# Designing a minibinder for Gp10

The target is Gp10, from an unclassified member of the Caudoviricetes.

Target sequence: MMAVIRTRDGELRNLYDVRPNAYNWGEQLELVYSLLDEALAGASVGGIWRNKNPTPIVSLKYPYTTFEVESSKEDNEHGLMVYVDIEFFDRGLTSGGIDKLADLVNNELDHKRHLYDKYYVRTELEHDRDIPDETDRELLRRSVAMTFYIERRES

Starting binder sequence: MDFLLEMEDREFYVILDLISIEDNDDSGRRRYRYNIQVYRRDDDDDDLEYLFPNQFIIRTDLDDDGEDSEEFLYKLLRVAANIVWDEVIRQ

Here is the predicted structure of the unmutated complex.
């Protein structure tokens, strides 16, 4: 038994730990995407893409976002630790656009908890940095690294 | 809302405040944003030691019963307990 809660009217409720039945990588990738999409709130006009933006150069819109998902602890009976490298891309003379995207993601996800469908998720900022592009001086990039602690808490 | 939470032989006083509700017709989801404040009760008195604030979001389908349902209340209490576990007990 995890906890006992007494409400103001004196009612007692018991809470029990619930272990995940199975890992589902596809659902967990969709969860990561959904949390980023909500945080960015439409500001990433060029889209949010896993790994790379497939849009042809002539149709490419800025700013846009990519994310890469790195190693997880698959033998964890309680949850999954997912490292997410997020990059923002823009063009222009100033970094204001990618700074705004990083602020949206950091403000909504850093040190936050979410109940999303069957999942309890804790999101933590690891680091945030500018990435200079030596070969394309008009391309502006910024990287945000986050850890998503994902647990299936359906009961 | 507020309640007492007993976990690992410790007692906490927890206050949850609903900040906002946002509907997203595109996703078909509703987001409930809460502040949480957690206090510890000492063994032998009614004094409360403020520990920390945090914020969390619960998402439901737009057609769910909402915050008045028993199912939602249970989810809310479980999230609060998970936060206290993560911030105080697991340490």
């Amino acid at each position: 038994m995890m906890a006992v809660i007494r409400t103001r009217d004196g009612e007692l409720r018991n809470l029990y730990d619930v272990r995940p039945n199975a890992y589902n990588w596809g659902e967990q990738l969709e969860l990561v995407y959904s949390l980023l999409d909500e945080a960015l709130a439409g500001a990433s006009v060029g889209g949010i893409w896993r790994n790379k933006n497939p849009t042809p150069i002539v149709s490419l819109k800025y700013p846009y976002t990519t994310f890469e998902v790195e190693s997880s602890k698959e033998d964890n009976e309680h949850g999954l630790m997912v490292y997410v490298d997020i990059e923002f891309f823009d063009r222009g003379l100033t970094s204001g656009g990618i700074d705004k995207l990083a602020d949206l993601v950091n403000n909504e996800l850093d040190h936050k908890r979410h109940l999303y469908d069957k999942y309890y998720v804790r999101t933590e900022l690891e680091h945030d940095r500018d990435i200079p592009d030596e070969t394309d001086r008009e391309l502006l990039r910024r990287s945000v690294a986050m850890t998503f602690y994902i647990e299936r808490r359906e009961s | 809302m507020d309640f007492l939470l007993e976990m690992e032989d410790r007692e906490f006083y927890v206050i949850l405040d609903l900040i906002s509700i946002e509907d997203n017709d595109d996703s078909g989801r509703r987001r409930y944003r809460y502040n949480i404040q957690v206090y510890r009760r000492d063994d032998d008195d009614d004094d409360l030691e403020y520990l920390f604030p945090n914020q969390f979001i619960i998402r439901t389908d737009l057609d769910d019963d909402g915050e008045d349902s028993e199912e939602f209340l249970y989810k809310l209490l479980r999230v609060a307990a998970n936060i206290v576990w993560d911030e105080v007990i697991r340490q």

All structures here, and every gain, loss or neutral effect, were computed rather than measured.

## Mutant 1: R59K

R59K, in the binder's fourth strand, gave a predicted loss against the starting design, which remained the parent sequence. Arginine had formed a salt bridge with the target's E38, hydrogen-bonded to H114 and lain against Y116. With lysine, the complex could not be modelled reliably. The charge was unchanged, so arginine's flat, hydrogen-bonding tip may have been what mattered.

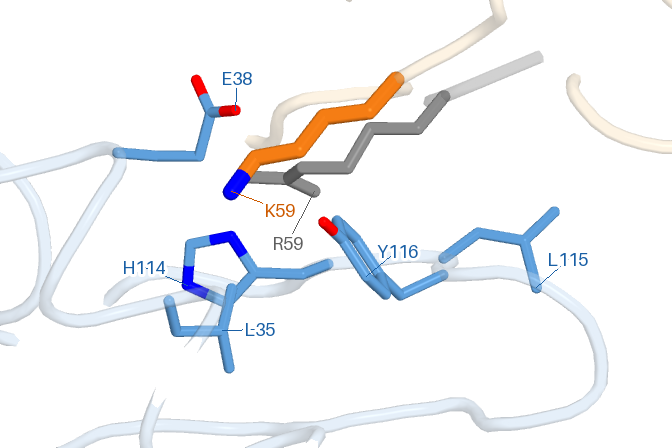
R59K beside target residues E38, H114 and Y116, with the old side chain gray, the new one orange and the target's residues blue. Throughout, dashed lines are the polar contacts of just the one model drawn; only those that persist from model to model count as bonds in the text.

## Mutant 2: I83Q

I83Q, in the binder's helix, brought a predicted loss and was dropped. Isoleucine had rested against the target's R113, whereas the mutant had no dependable binding arrangement. Arginine has a long hydrocarbon stem, which probably suited a nonpolar neighbour better than glutamine.

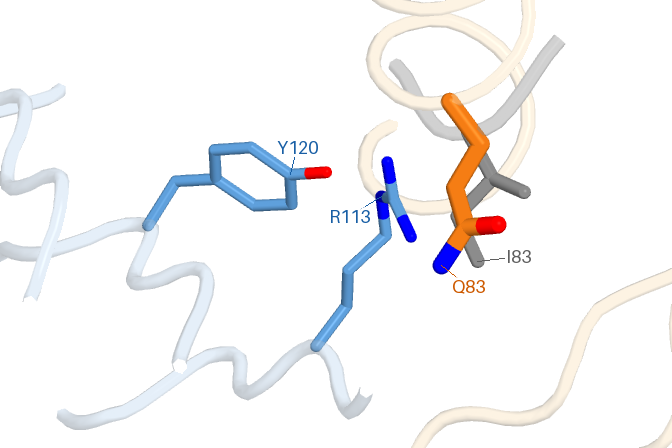
I83Q with the target's R113 and Y120.

## Mutant 3: W85E

W85E produced a predicted gain and became the parent sequence. Tryptophan at this helix position had made no lasting contact with the target. Glutamate touched the target's M2 and formed a salt bridge with R19, which plausibly outweighed the nearby negative charge of D17.

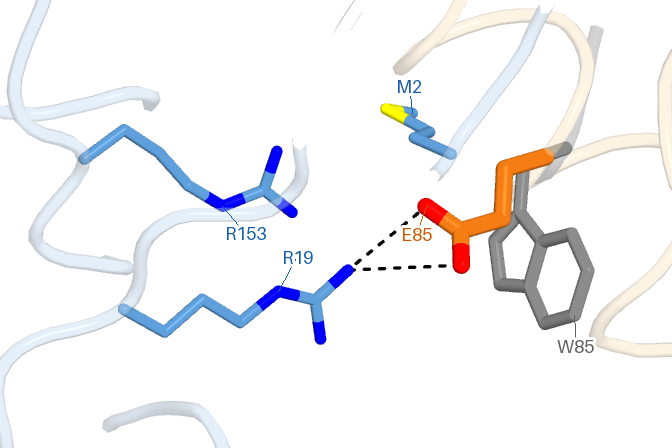
W85E with the target's M2, R19 and R153.

## Mutant 4: M7K

M7K, in the binder's first strand, was set aside after a predicted loss. Both side chains touched the target's A3, but the mutant lacked the salt bridge from binder E85 to target R19. A charged group may have been a poor match for alanine's small, nonpolar surface.

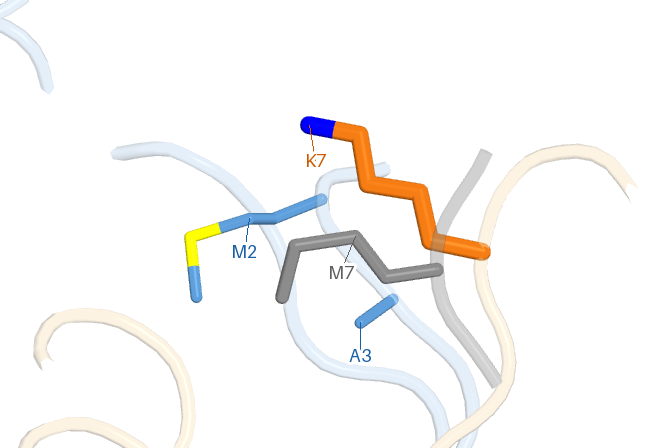
M7K with the target's M2 and A3.

## Mutant 5: L5Y

A predicted loss followed L5Y, in the same strand, so leucine stayed. Tyrosine kept leucine's contact with the target's I5 and also reached A3, but hydrogen bonding from binder N54 to target H111 disappeared, as did the salt bridge from binder E11 to target R6. The larger ring may have shifted how the binder sat.

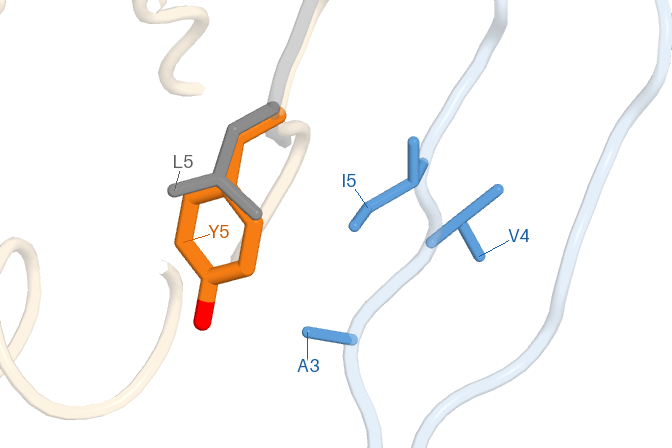
L5Y with the target's A3, V4 and I5.

## Mutant 6: L5K

L5K caused a large predicted loss and was discarded. Leucine's hydrophobic contact with the target's I5 gave way to a complex with no trustworthy structure. Together with the tyrosine result, this suggested that the site preferred a nonpolar side chain of moderate size.

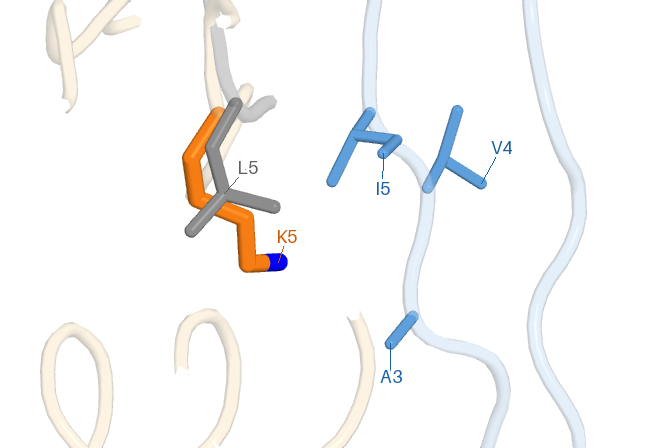
L5K with the target's A3, V4 and I5.

## Mutant 7: L77Y

L77Y, in the helix, gave a predicted gain and was carried forward. Tyrosine lay against the target's I5 and L15, just as leucine had, while binder I58 drew away from target L115. The ring may have covered the hydrophobic patch more fully, though the contacts alone did not explain the gain.

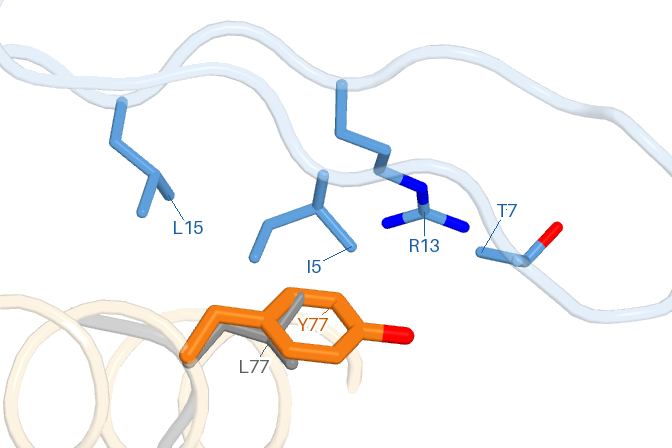
L77Y with the target's I5, T7, R13 and L15.

## Mutant 8: D26R and I57F

Together, D26R and I57F yielded a predicted gain, and both entered the parent sequence. In a binder loop, D26 had made no steady contact, but arginine formed a salt bridge with the target's D37 and hydrogen-bonded to its backbone. In the fourth strand, phenylalanine preserved isoleucine's backbone hydrogen bonds to target R113 and L115 and added packing against K112 and H114. Either the complementary charge or the broader side chain could have been responsible.

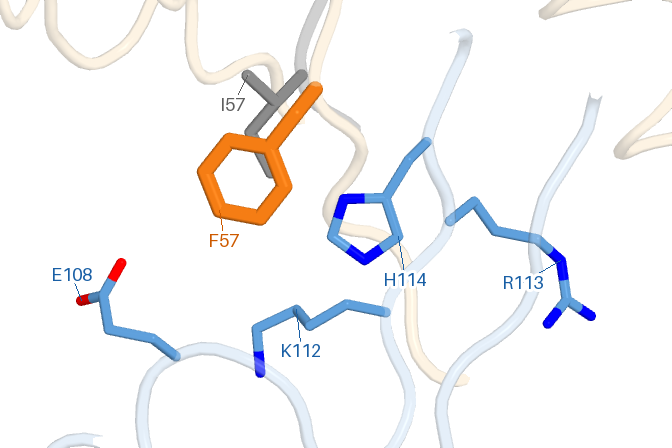
I57F with the target's E108, K112, R113 and H114.

## Mutant 9: F57V and D86E

F57V with D86E led to a large predicted loss, and neither was kept. Valine maintained the backbone pairing but gave up the ring's contacts with the target's K112 and H114. In the helix, glutamate still hydrogen-bonded to target Y120 and made salt bridges with R113 and R122, though it sat near the like-charged E151. Lost packing was a plausible cause, but the two effects could not be separated.

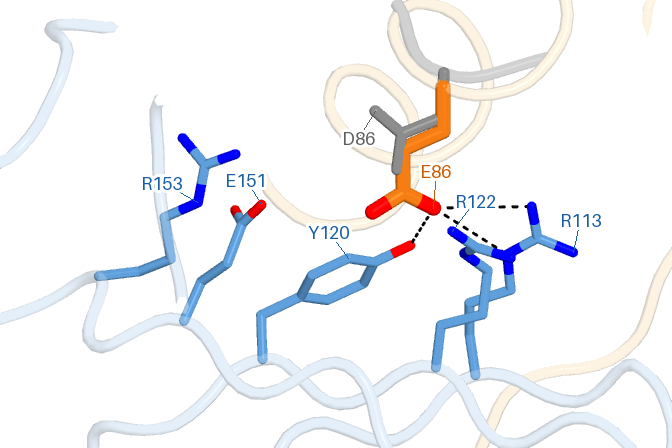
D86E with the target's R113, Y120, R122 and E151.

## Mutant 10: L4W and R29H

Combining L4W and R29H meant a predicted loss, leaving the parent sequence unchanged. In the first strand, tryptophan reproduced leucine's packing and backbone bonding with the target's R6. In the third, histidine held on to target Y116 but lost arginine's salt bridge with D117. Being shorter and mostly uncharged, histidine was the likelier cause, although it was not tested alone.

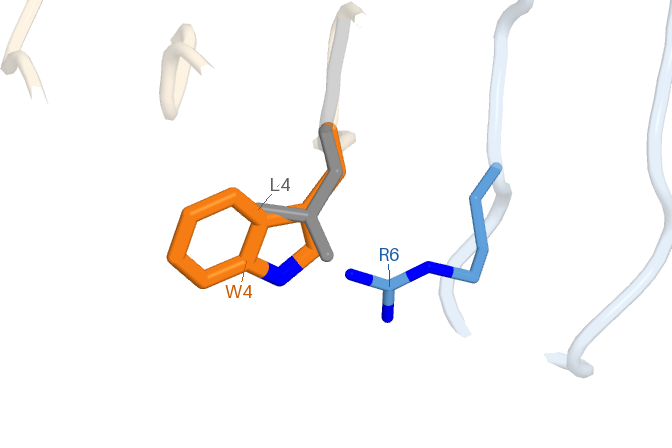
L4W with the target's R6.

## Mutant 11: R31K and P53T

R31K and P53T also registered a predicted loss and were dropped. From the third strand, arginine had touched the target's E38 and formed a salt bridge with E108, while the shorter lysine scarcely reached either. In the fourth strand, threonine lost proline's contact with target H111. Either change could have loosened the interface.

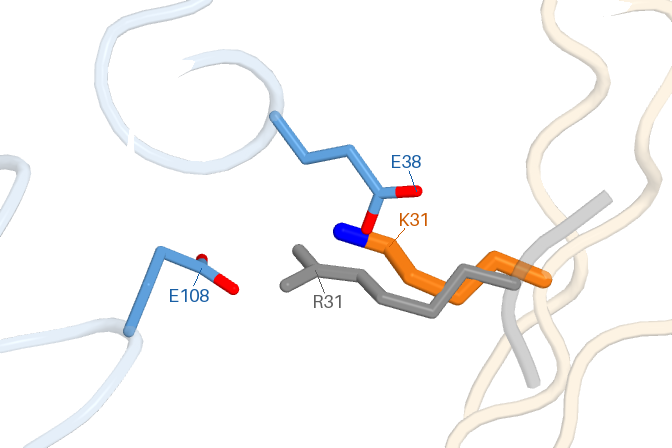
R31K with the target's E38 and E108.

## Mutant 12: E49V and R59Y

E49V and R59Y, both in the fourth strand, delivered a predicted gain and made the new parent sequence. Position 49 had no lasting target contact before or after. Tyrosine gave up arginine's salt bridge with the target's E38, yet still packed against E38, H114 and Y116, hydrogen-bonded to H114 and newly reached L35. Binder N24 also gained a hydrogen bond to target E38.

Alongside the lysine result, this suggested that position 59 needed a flat, hydrogen-bonding group more than a charge. An indirect contribution from E49V remained possible.

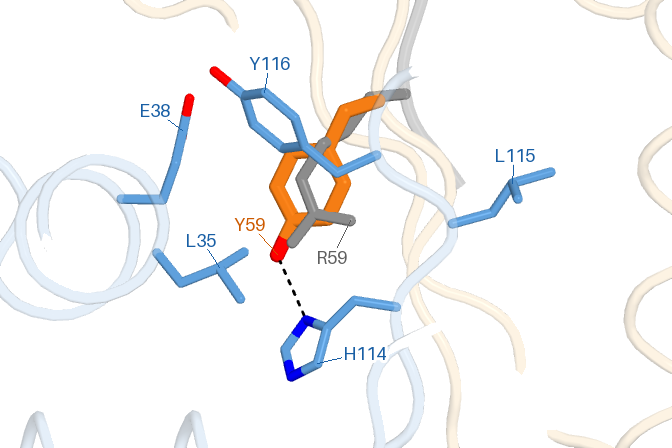
R59Y with the target's L35, E38, H114, L115 and Y116.

## Mutant 13: F57I and Y59R

F57I and Y59R restored two starting residues and incurred a large predicted loss, so both rings stayed. Isoleucine lost the packing against the target's K112 and H114. Arginine recovered the salt bridge with target E38 but missed L35, and binder N24 lost its hydrogen bonds to target D37 and E38. This supported the value of the aromatic pair without showing each ring's share.

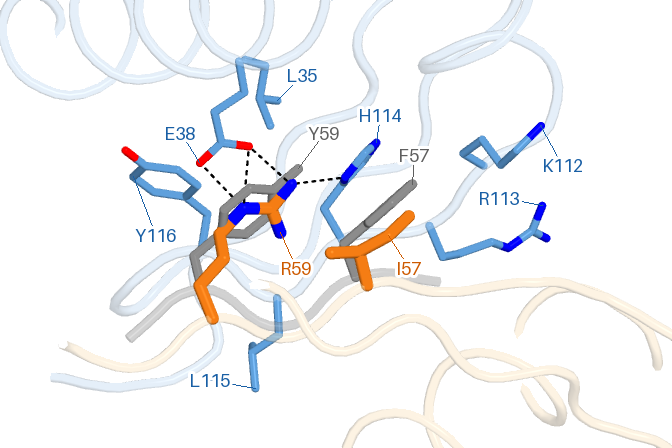
F57I and Y59R with the target's L35, E38, K112, H114 and Y116.

## Mutant 14: Q55E

Q55E, in the fourth strand, left predicted binding about the same and was not adopted. Glutamate kept the backbone bond to the target's R113 and added a salt bridge to the existing contact with K112. Binder S27, meanwhile, lost its hydrogen bond to target E38. That loss, or the cost of drawing charges out of water, may have offset the new pairing.

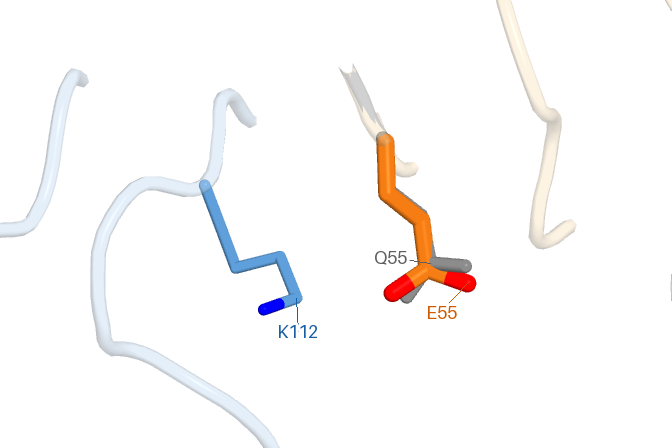
Q55E with the target's K112.

## Mutant 15: R78Q and E85Y

The helix substitutions R78Q and E85Y came with a predicted loss and were not retained. Glutamine removed a positive charge near the target's R153 but only grazed L15 and Y16. Tyrosine lost the salt bridge to target R19 and, like the original tryptophan, found no steady contact. That fitted a preference for glutamate at 85, though R78Q may also have contributed.

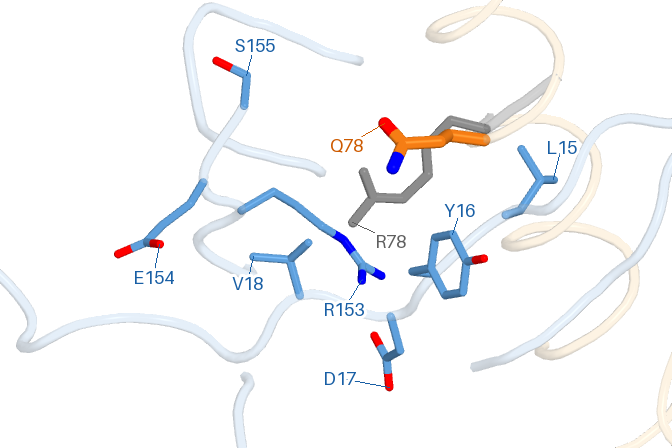
R78Q with the target's L15, Y16 and R153.

## Mutant 16: I58V

I58V made no appreciable predicted difference, and isoleucine stayed. Both side chains only brushed the target's L115 from the fourth strand, so removing a methyl group probably cost little.

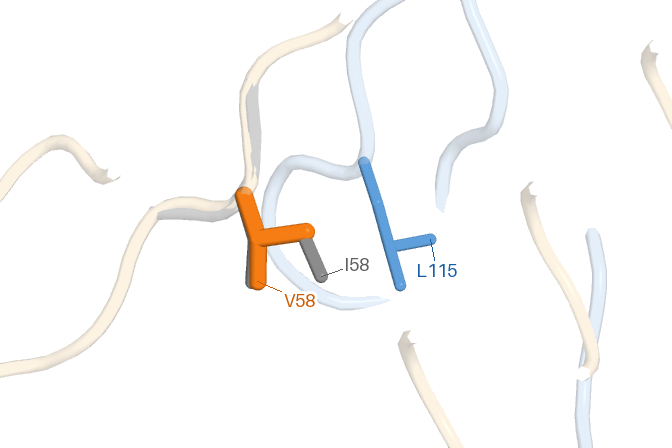
I58V with the target's L115.

## Mutant 17: L4W

On its own, L4W was neutral in the predictions and was not carried forward. Tryptophan again matched leucine's packing and backbone bonding with the target's R6. This pointed to R29H as the source of mutant 10's loss, although the parent sequence had since changed.

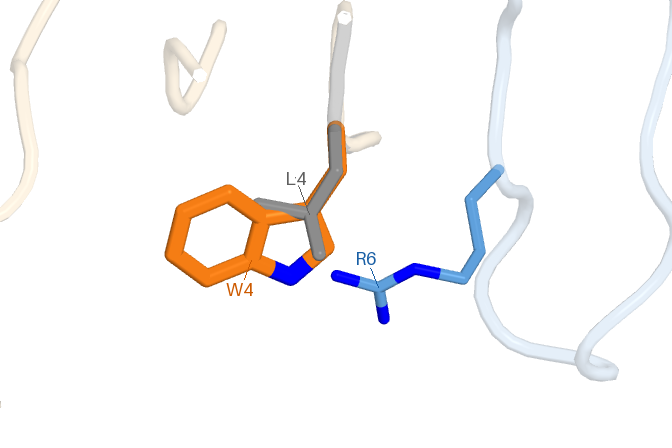
L4W with the target's R6.

## The final design

The best design was mutant 12, carrying D26R, E49V, I57F, R59Y, L77Y and W85E. It showed a large predicted gain over the start, and its interface was modelled with confidence.

Final binder sequence: MDFLLEMEDREFYVILDLISIEDNDRSGRRRYRYNIQVYRRDDDDDDLVYLFPNQFFIYTDLDDDGEDSEEFLYKLYRVAANIVEDEVIRQ

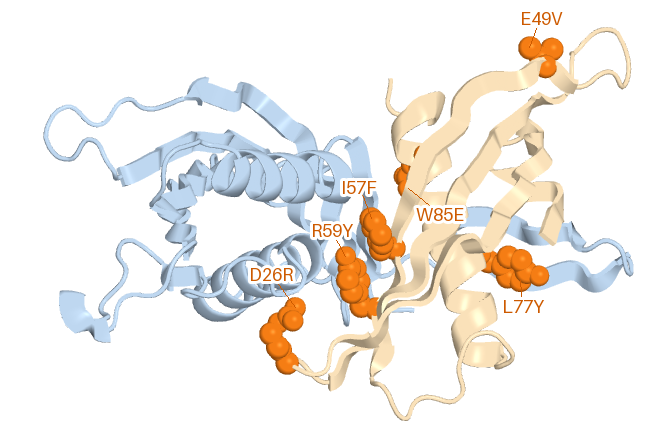
The final complex, with the target pale blue, the binder pale orange and side chains that differ from the start as orange spheres.

## What Gp10 wants from a binder

The predictions favored backbone pairing with two target strands: binder positions 4 and 6 with target R6 and V4, and positions 55, 57 and 59 with target R113 and L115. Aromatic side chains at 57 and 59 did best, covering the target's K112, H114, Y116 and L35. The target's hydrophobic A3, I5 and L15 were best met by binder M7, L5 and Y77, and its R113 by a nonpolar residue at 83.

Among charged residues, the predictions favored binder arginines at 26, 29 and 31, facing target D37, D117 and E108, although each was changed only alongside another substitution. They also favored glutamate at 85, opposite target R19.

They argued against lysine at binder positions 5, 7 and 59, tyrosine at 5, glutamine at 83, and probably smaller side chains at 57 or aromatics at 85. Positions 4, 55 and 58 tolerated the substitutions tried, and an added salt bridge did not by itself guarantee a predicted gain.